# A nanobody against dihydroneopterin aldolase

Our starting design was a nanobody that sat against a helical stretch of dihydroneopterin aldolase from Alphaproteobacteria. Its structures and the effect of each sequence change were inferred from computer predictions, never measured.

The target: MSPSSVHGVRHILVSDLEFAMQIGAYHHEKGRMQRVRINLDLTVPDTPVDDHRLASVLDYCALVDRIRGHAVQGHVHLVETLAERIAALCLEDERVLHARIRVEKLEAIEDAAAAGVEIERRRG

The starting nanobody: EVQLVESGGGQVETGGSLRLSCQASGSILSLYPVAWFRQRPGKEREFVATITSYTGEITYGSSVKGRFTISRDNAKSTVYLQMNSLKPEDTAVYYCYAQGRREDSWGQGTQVTVSS

Here is the predicted structure of the unmutated complex.
Amino acid sequence: MSPSSVHGVRHILVSDLEFAMQIGAYHHEKGRMQRVRINLDLTVPDTPVDDHRLASVLDYCALVDRIRGHAVQGHVHLVETLAERIAALCLEDERVLHARIRVEKLEAIEDAAAAGVEIERRRG
Amino acid sequence: EVQLVESGGGQVETGGSLRLSCQASGSILSLYPVAWFRQRPGKEREFVATITSYTGEITYGSSVKGRFTISRDNAKSTVYLQMNSLKPEDTAVYYCYAQGRREDSWGQGTQVTVSS
């Protein structure tokens, strides 16, 4: 992979976002909250920044807020489904060219720190 | 560390209205989404409505959309659920819920009973 992208891209990172939600495919998982961990790496154009205008950059606080709001709405069976929904939220901002999303269940496997999925989605 | 206290439940006739309140300790409303859930007799808890902290985005469960309205008053540290056009199937214990930094929080619940 060539570093030629330094002309055109900036990476927006959200690391180790953790919260509880209803998730899991098994019957014993229904009605219970489980901790998930989310990592985002979003590629956007590296356009000029206006220090006085928040809209000149991607508002990752707003993105995190939306992710939390969607996660609280109901039981999600698969980590893949959550990852797809998060990717869709990330791509709603037209500046997002590529999104790498990792979703992990922290309580799924007794002797493992986490189990989950990582997906990549591109605009267009 | 976060306390949520619901109030406003009671008994009402079909077609009536009630307003539930959820008072939160600290600055929870400015940091995390707050949601209402309910548990109908013999059923699992189900999502009713949420309002996010930063964007203020609101989402409703399909069974209550158009009849219920969620709102917040940050000066009073309170989230409200206005319930209109109530039906017997709305009978449930209503819970306020907030995500926290390490642990989520539930209120104790408030009973809503809609009579025929």

We'll number residues sequentially along each chain, rather than by an antibody scheme. The binder's CDR2 loop gathered around the target's D65, with binder E57 forming a salt bridge to neighbouring R66. CDR1 leaned on the target's R68, while binder A35, F37, T50 and Y97 surrounded the target's V72. CDR3 reached the target's F19 and A20 on a strand, and its M33 in a loop.

Each round made one substitution in the working design, meaning the best design so far, and was judged against it.

## CDR2 beside the helix

We began with T55L in CDR2, and the result was expected to be a stronger binder. The threonine had rested against the target's A62, D65 and R66, hydrogen bonding to D65 through both side chain and backbone. Leucine kept the packing and the backbone bond but had no hydroxyl to offer. Presumably, covering the alanine and the hydrocarbon stem of the arginine was worth more than that polar contact. T55L was carried into the working design.

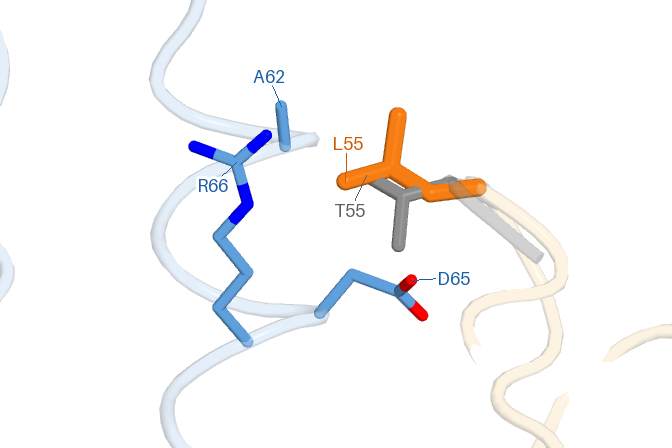
T55L beside the target's A62, D65 and R66, with the old side chain in gray, the new one in orange and target residues in blue. Each close-up shows one of several predicted models, with close polar atoms joined by dashes; the text follows the consensus of the predictions, so the two can differ.

## CDR1 and the base of CDR3

The next round tried I28P in CDR1, which left the predicted binding about where it was. Neither isoleucine nor proline made steady contact with the target. Elsewhere, binder Q99 picked up a backbone hydrogen bond to the target's R68, to no apparent benefit. We kept the isoleucine.

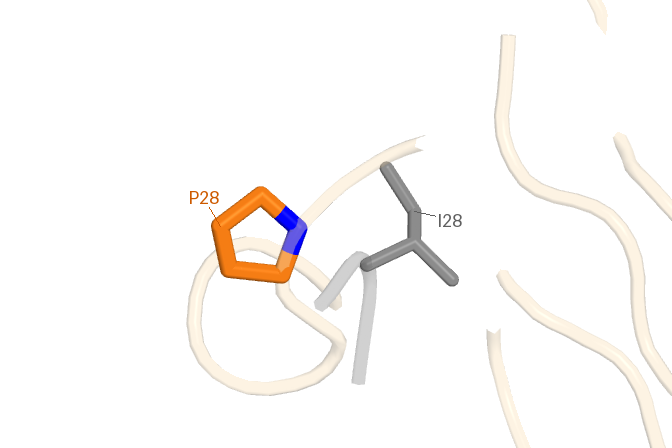
I28P, with no target residue close enough to be drawn.

With Y97W, at the base of CDR3, we again had a design expected to bind about as well. The tyrosine had lain against the target's M33 and V72, and tryptophan did the same. Either aromatic ring seemed able to cover these two hydrophobic side chains, and the larger one brought no advantage, so Y97 stayed.

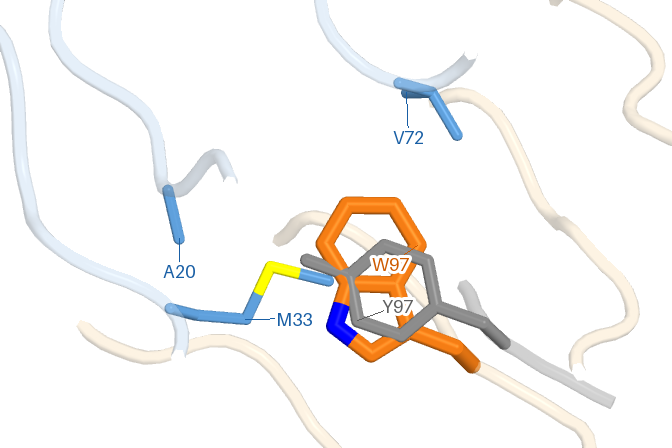
Y97W with the target's A20, M33 and V72.

## Around the target's D65 and V72

Then came T52H in CDR2, expected to be a much weaker binder. The threonine had sat against the target's D65 and hydrogen bonded to it. With histidine, the complex could not be placed reliably, so we had no new contacts to trust. A ring may simply have been too bulky where a short hydroxyl side chain fitted against the helix. The threonine was retained.

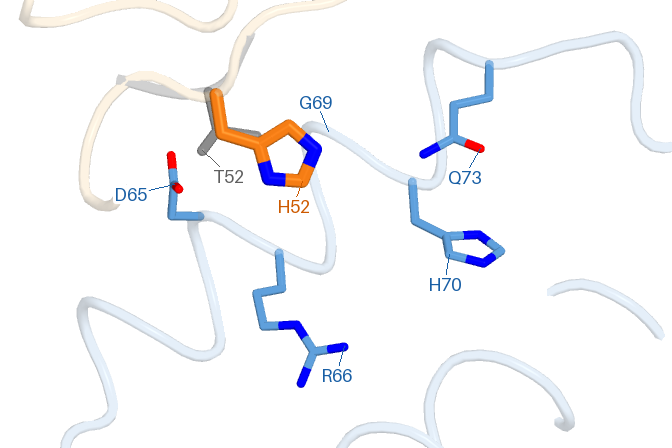
T52H with the target's D65, R66, G69, H70 and Q73.

A weaker binder was also the prediction for T50M, in the same loop. Methionine touched the target's V72, just as threonine had, but its surroundings shifted. Binder F47 gained contact with V72 and binder E44 with the target's G31, while binder Y97 lost V72 and binder S53 lost a hydrogen bond to D65. The longer side chain may have crowded the group around the valine. We stayed with T50.

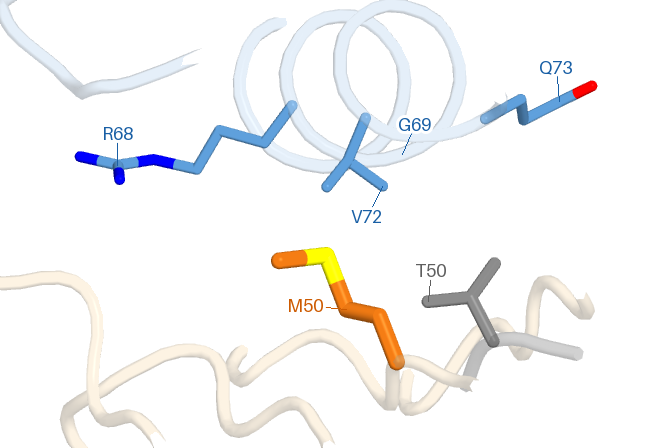
T50M with the target's R68, G69, V72 and Q73.

Y54N, further along CDR2, gave a design expected to bind far more weakly. Consider what the tyrosine had been doing: it lay across the target's D59, C61, A62 and D65, with a hydrogen bond to D59 and a backbone bond to D65. The asparagine variant had no dependable binding arrangement. Asparagine can form hydrogen bonds, but it probably lacked the reach and broad surface of the ring. Y54 remained.

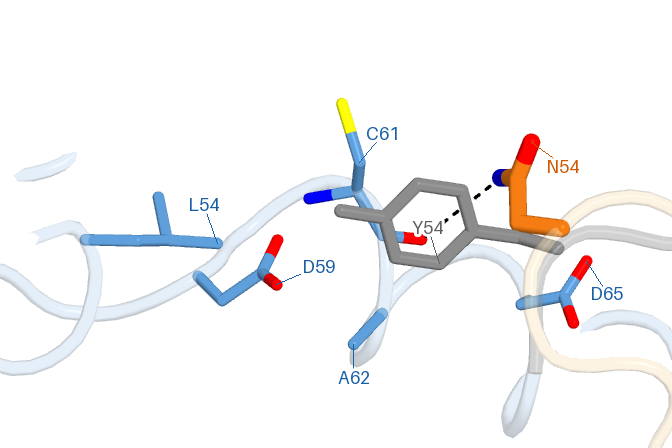
Y54N with the target's L54, D59, C61, A62 and D65.

We returned to the base of CDR3 with Y97E, and expected binding fell sharply. Here too, the prediction failed to settle on a convincing complex. Tyrosine and tryptophan had both covered the target's M33 and V72. Glutamate would have taken away the ring and set a charge against that greasy patch, a likely reason for the difference. The substitution was dropped.

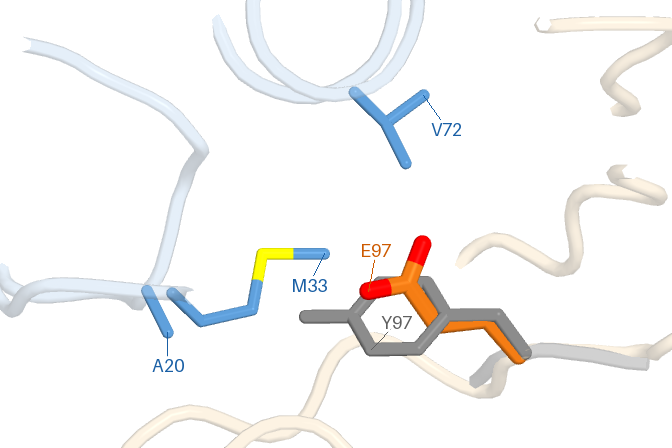
Y97E, laid onto the earlier design's pose, with the target's A20, M33 and V72.

## The target's R68 and its neighbours

P33F in CDR1 was expected to make neither a stronger nor a weaker binder. Proline had touched only the target's R68, whereas phenylalanine also reached V72, as binder F47 now did. Meanwhile, binder S53 lost its hydrogen bonds to D65, and binder Q99 traded packing against the target's F19 for A20. The gains and losses may have cancelled, and the proline stayed for the next round.

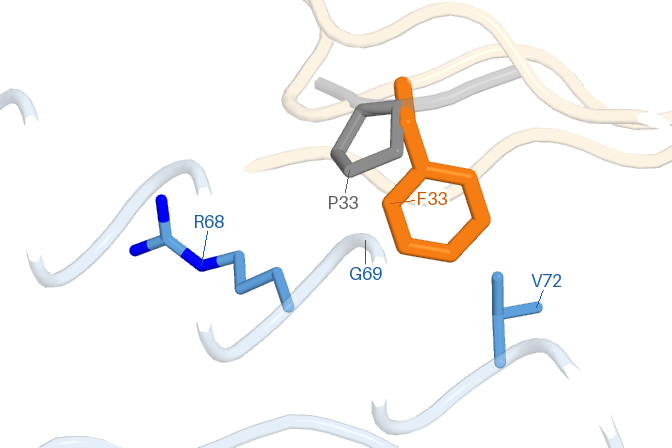
P33F with the target's R68, G69 and V72.

Back in CDR2, T52K was expected to be a far weaker binder. You might think a lysine would welcome the target's acidic D65, yet the threonine's close contact and hydrogen bond gave way to a complex too uncertain to interpret. Taken with the histidine result, this suggested that the position had little room, even for a complementary charge. T52 stayed in place.

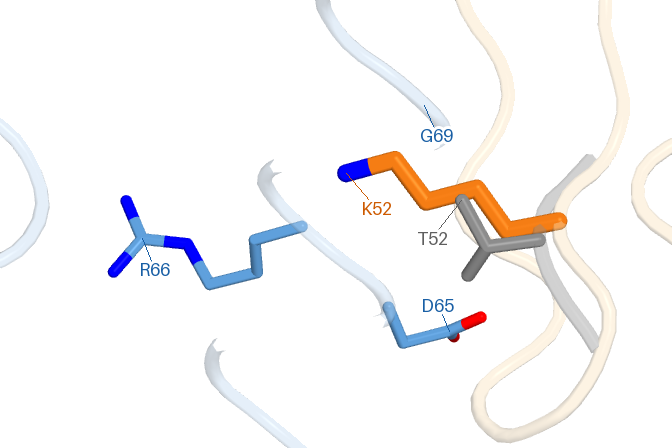
T52K with the target's D65, R66 and G69.

For Q99Y in CDR3, the prediction was a much weaker binder. In the working design, the glutamine lay against the target's F19 and R68, hydrogen bonding to R68 and to the backbone of A20. Tyrosine kept F19 and reached V72, but made neither bond. Binder Y97 also lost its hold on V72, and fresh framework contacts from E44 and F47 did not make up the difference. The ring may have intruded on its neighbours while displacing a well-placed amide. We kept the glutamine.

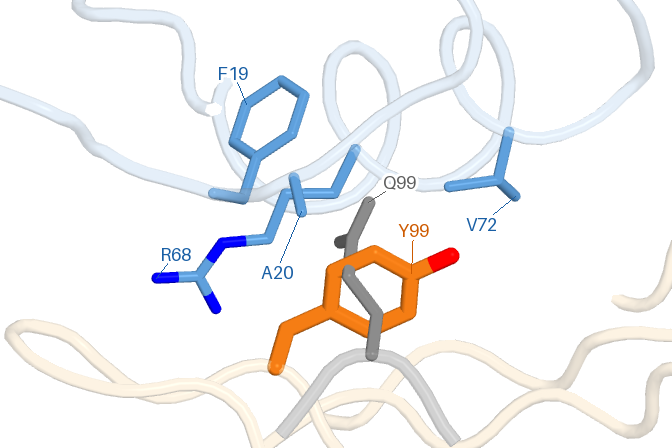
Q99Y with the target's F19, A20, R68 and V72.

The following round made P33L in CDR1, and this design was expected to be a much stronger binder. Leucine held proline's contact with the target's R68 and extended to V72. In the framework, binder E44 settled against the target's K30 and G31, and binder R45 made a backbone hydrogen bond to its Q22. Binder S53 lost its bonds to D65, and binder Q99 left F19.

Remember that phenylalanine had also reached V72, so that contact alone could not explain the gain. Perhaps the smaller, branched leucine fitted the space better and let the framework seat itself. P33L joined T55L in the working design.

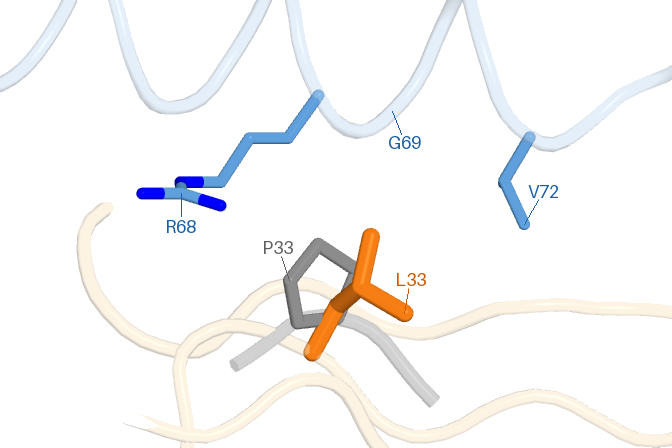
P33L with the target's R68, G69 and V72.

## The CDR3 loop and CDR1

R101G in CDR3 made no real difference to expected binding. The arginine had no lasting contact with the target, and neither did the glycine. Removing a long, charged side chain apparently mattered little when it had no partner. The working design kept R101.

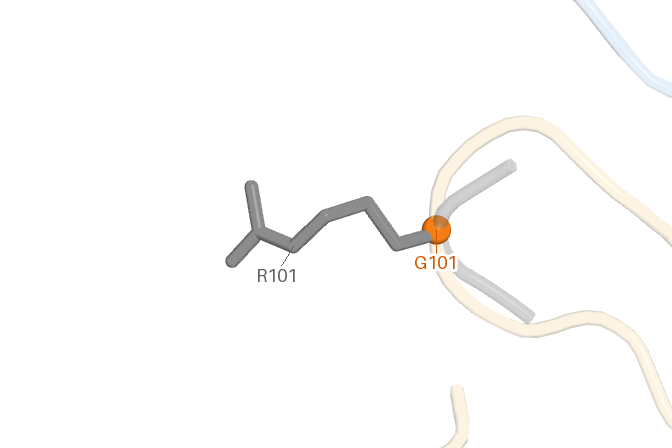
R101G, with no target residue near enough to be shown.

After Y32N in CDR1, the design was expected to bind much as before. Tyrosine had leaned on the target's R68, and asparagine kept that contact while adding a hydrogen bond. Binder Q99, however, lost its bonds to R68 and the A20 backbone, and regained contact with F19. This looked like an even exchange, and it suggested that losing those bonds was not the whole explanation for Q99Y. Y32 was retained.

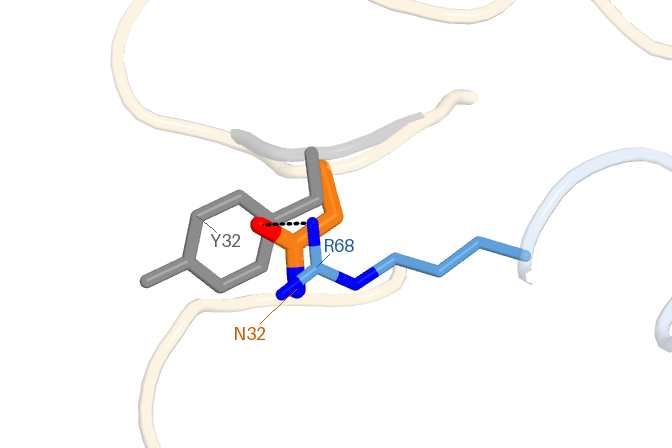
Y32N with the target's R68.

Next door, L33Y produced what was expected to be a far weaker binder. Like leucine, tyrosine touched the target's R68 and V72, so the trouble seemed to lie around it. Binder Y54 lost its packing against D59, binder Y97 lost V72, and binder Q99 lost its bond to R68 while moving against F19 and A20. Since phenylalanine had also failed to deliver leucine's gain, an aromatic ring was probably too bulky for the best fit. Leucine stayed.

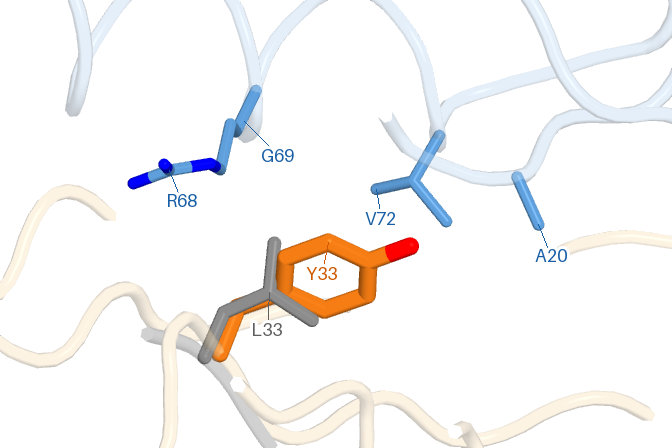
L33Y with the target's A20, R68, G69 and V72.

## CDR2 and the edge of CDR1

L55K in CDR2 was expected to be a weaker binder. Lysine preserved the backbone hydrogen bond to the target's D65 and the contact with A62, but lost leucine's packing against D65 and R66. A flexible, positively charged side chain was plausibly a poor neighbour for the arginine, and it formed no salt bridge with the aspartate. We held on to L55.

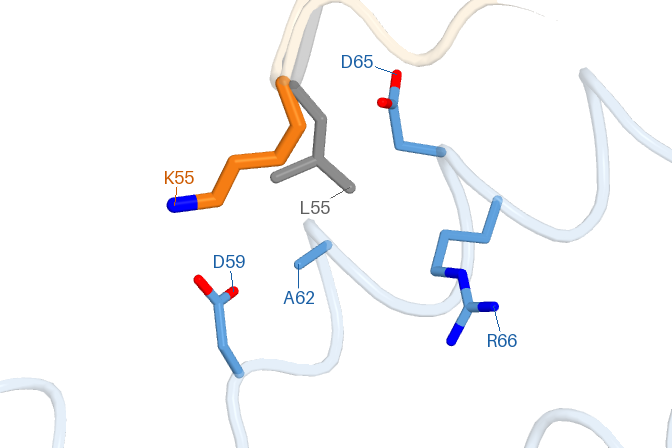
L55K with the target's D59, A62, D65 and R66.

Expected binding was essentially unchanged by I28T in CDR1. Threonine, like isoleucine and proline before it, stayed clear of steady target contact, which probably explained the tolerance. I28 remained.

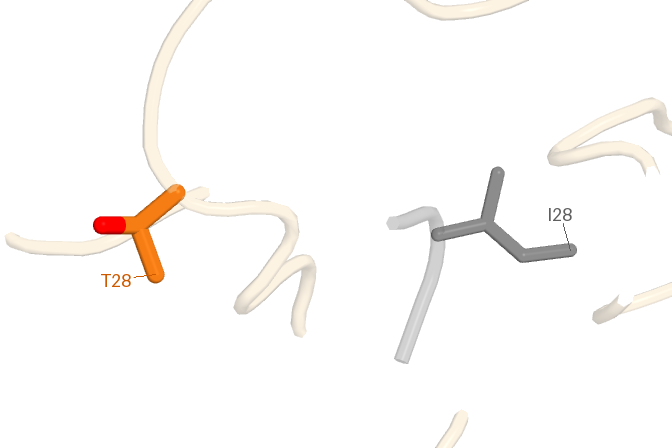
I28T, with the old binder laid onto the new pose and no target residue close enough to be drawn.

S53I in CDR2 gave a design expected to be an equally good binder. The serine had lost its hydrogen bonds when L33 arrived and now only grazed the target's D65. Isoleucine did no more than that, so there was apparently little to gain or lose. We kept the serine.

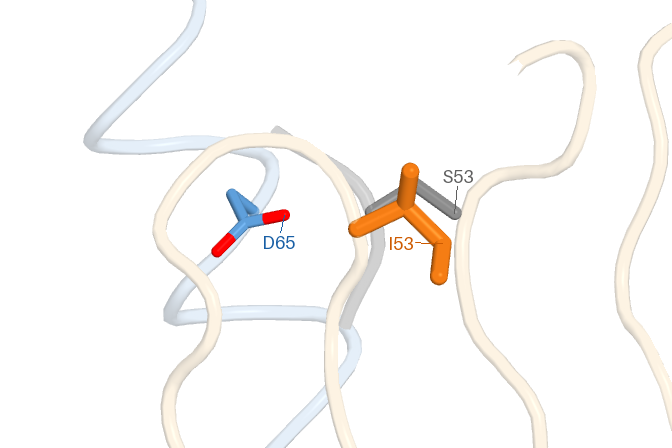
S53I with the target's D65.

## What this target wants

The best design overall carried T55L and P33L. It had a confidently predicted interface and was expected to be a much stronger binder than the start.

Its sequence: EVQLVESGGGQVETGGSLRLSCQASGSILSLYLVAWFRQRPGKEREFVATITSYLGEITYGSSVKGRFTISRDNAKSTVYLQMNSLKPEDTAVYYCYAQGRREDSWGQGTQVTVSS

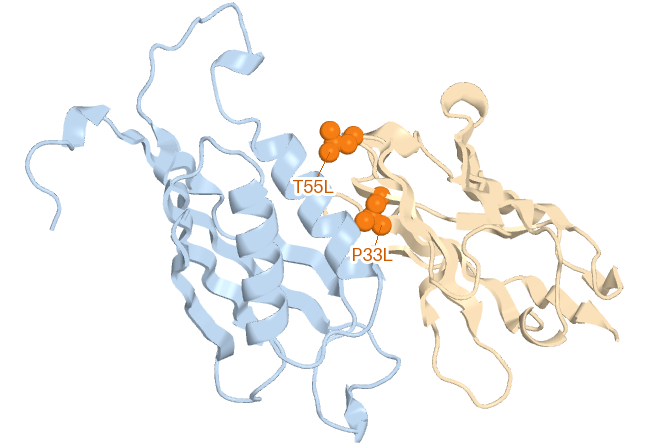
The whole final complex, with the target in pale blue, the binder in pale orange and the side chains that differ from the start as orange spheres.

So what should you take away? The predictions favored leucine at binder position 33, bridging the target's R68 and V72, and leucine at 55, covering its A62, D65 and R66. Around the target's D65, they favored a small hydrogen-bonding threonine at binder position 52 and a broad tyrosine at 54. Near its V72 and M33, they favored a compact threonine at binder position 50 and an aromatic ring at 97, with glutamine at 99 facing the target's A20 and R68. Binder positions 28, 32, 53 and 101 tolerated the substitutions tried.

The same predictions argued against longer or bulkier side chains at binder positions 50, 52 and 99, against rings in place of leucine at 33, against shrinking Y54, and against lysine at 55 or glutamate at 97. Whenever a substitution elsewhere pulled binder Y97 off the target's V72, expected binding weakened, so that contact looked worth protecting.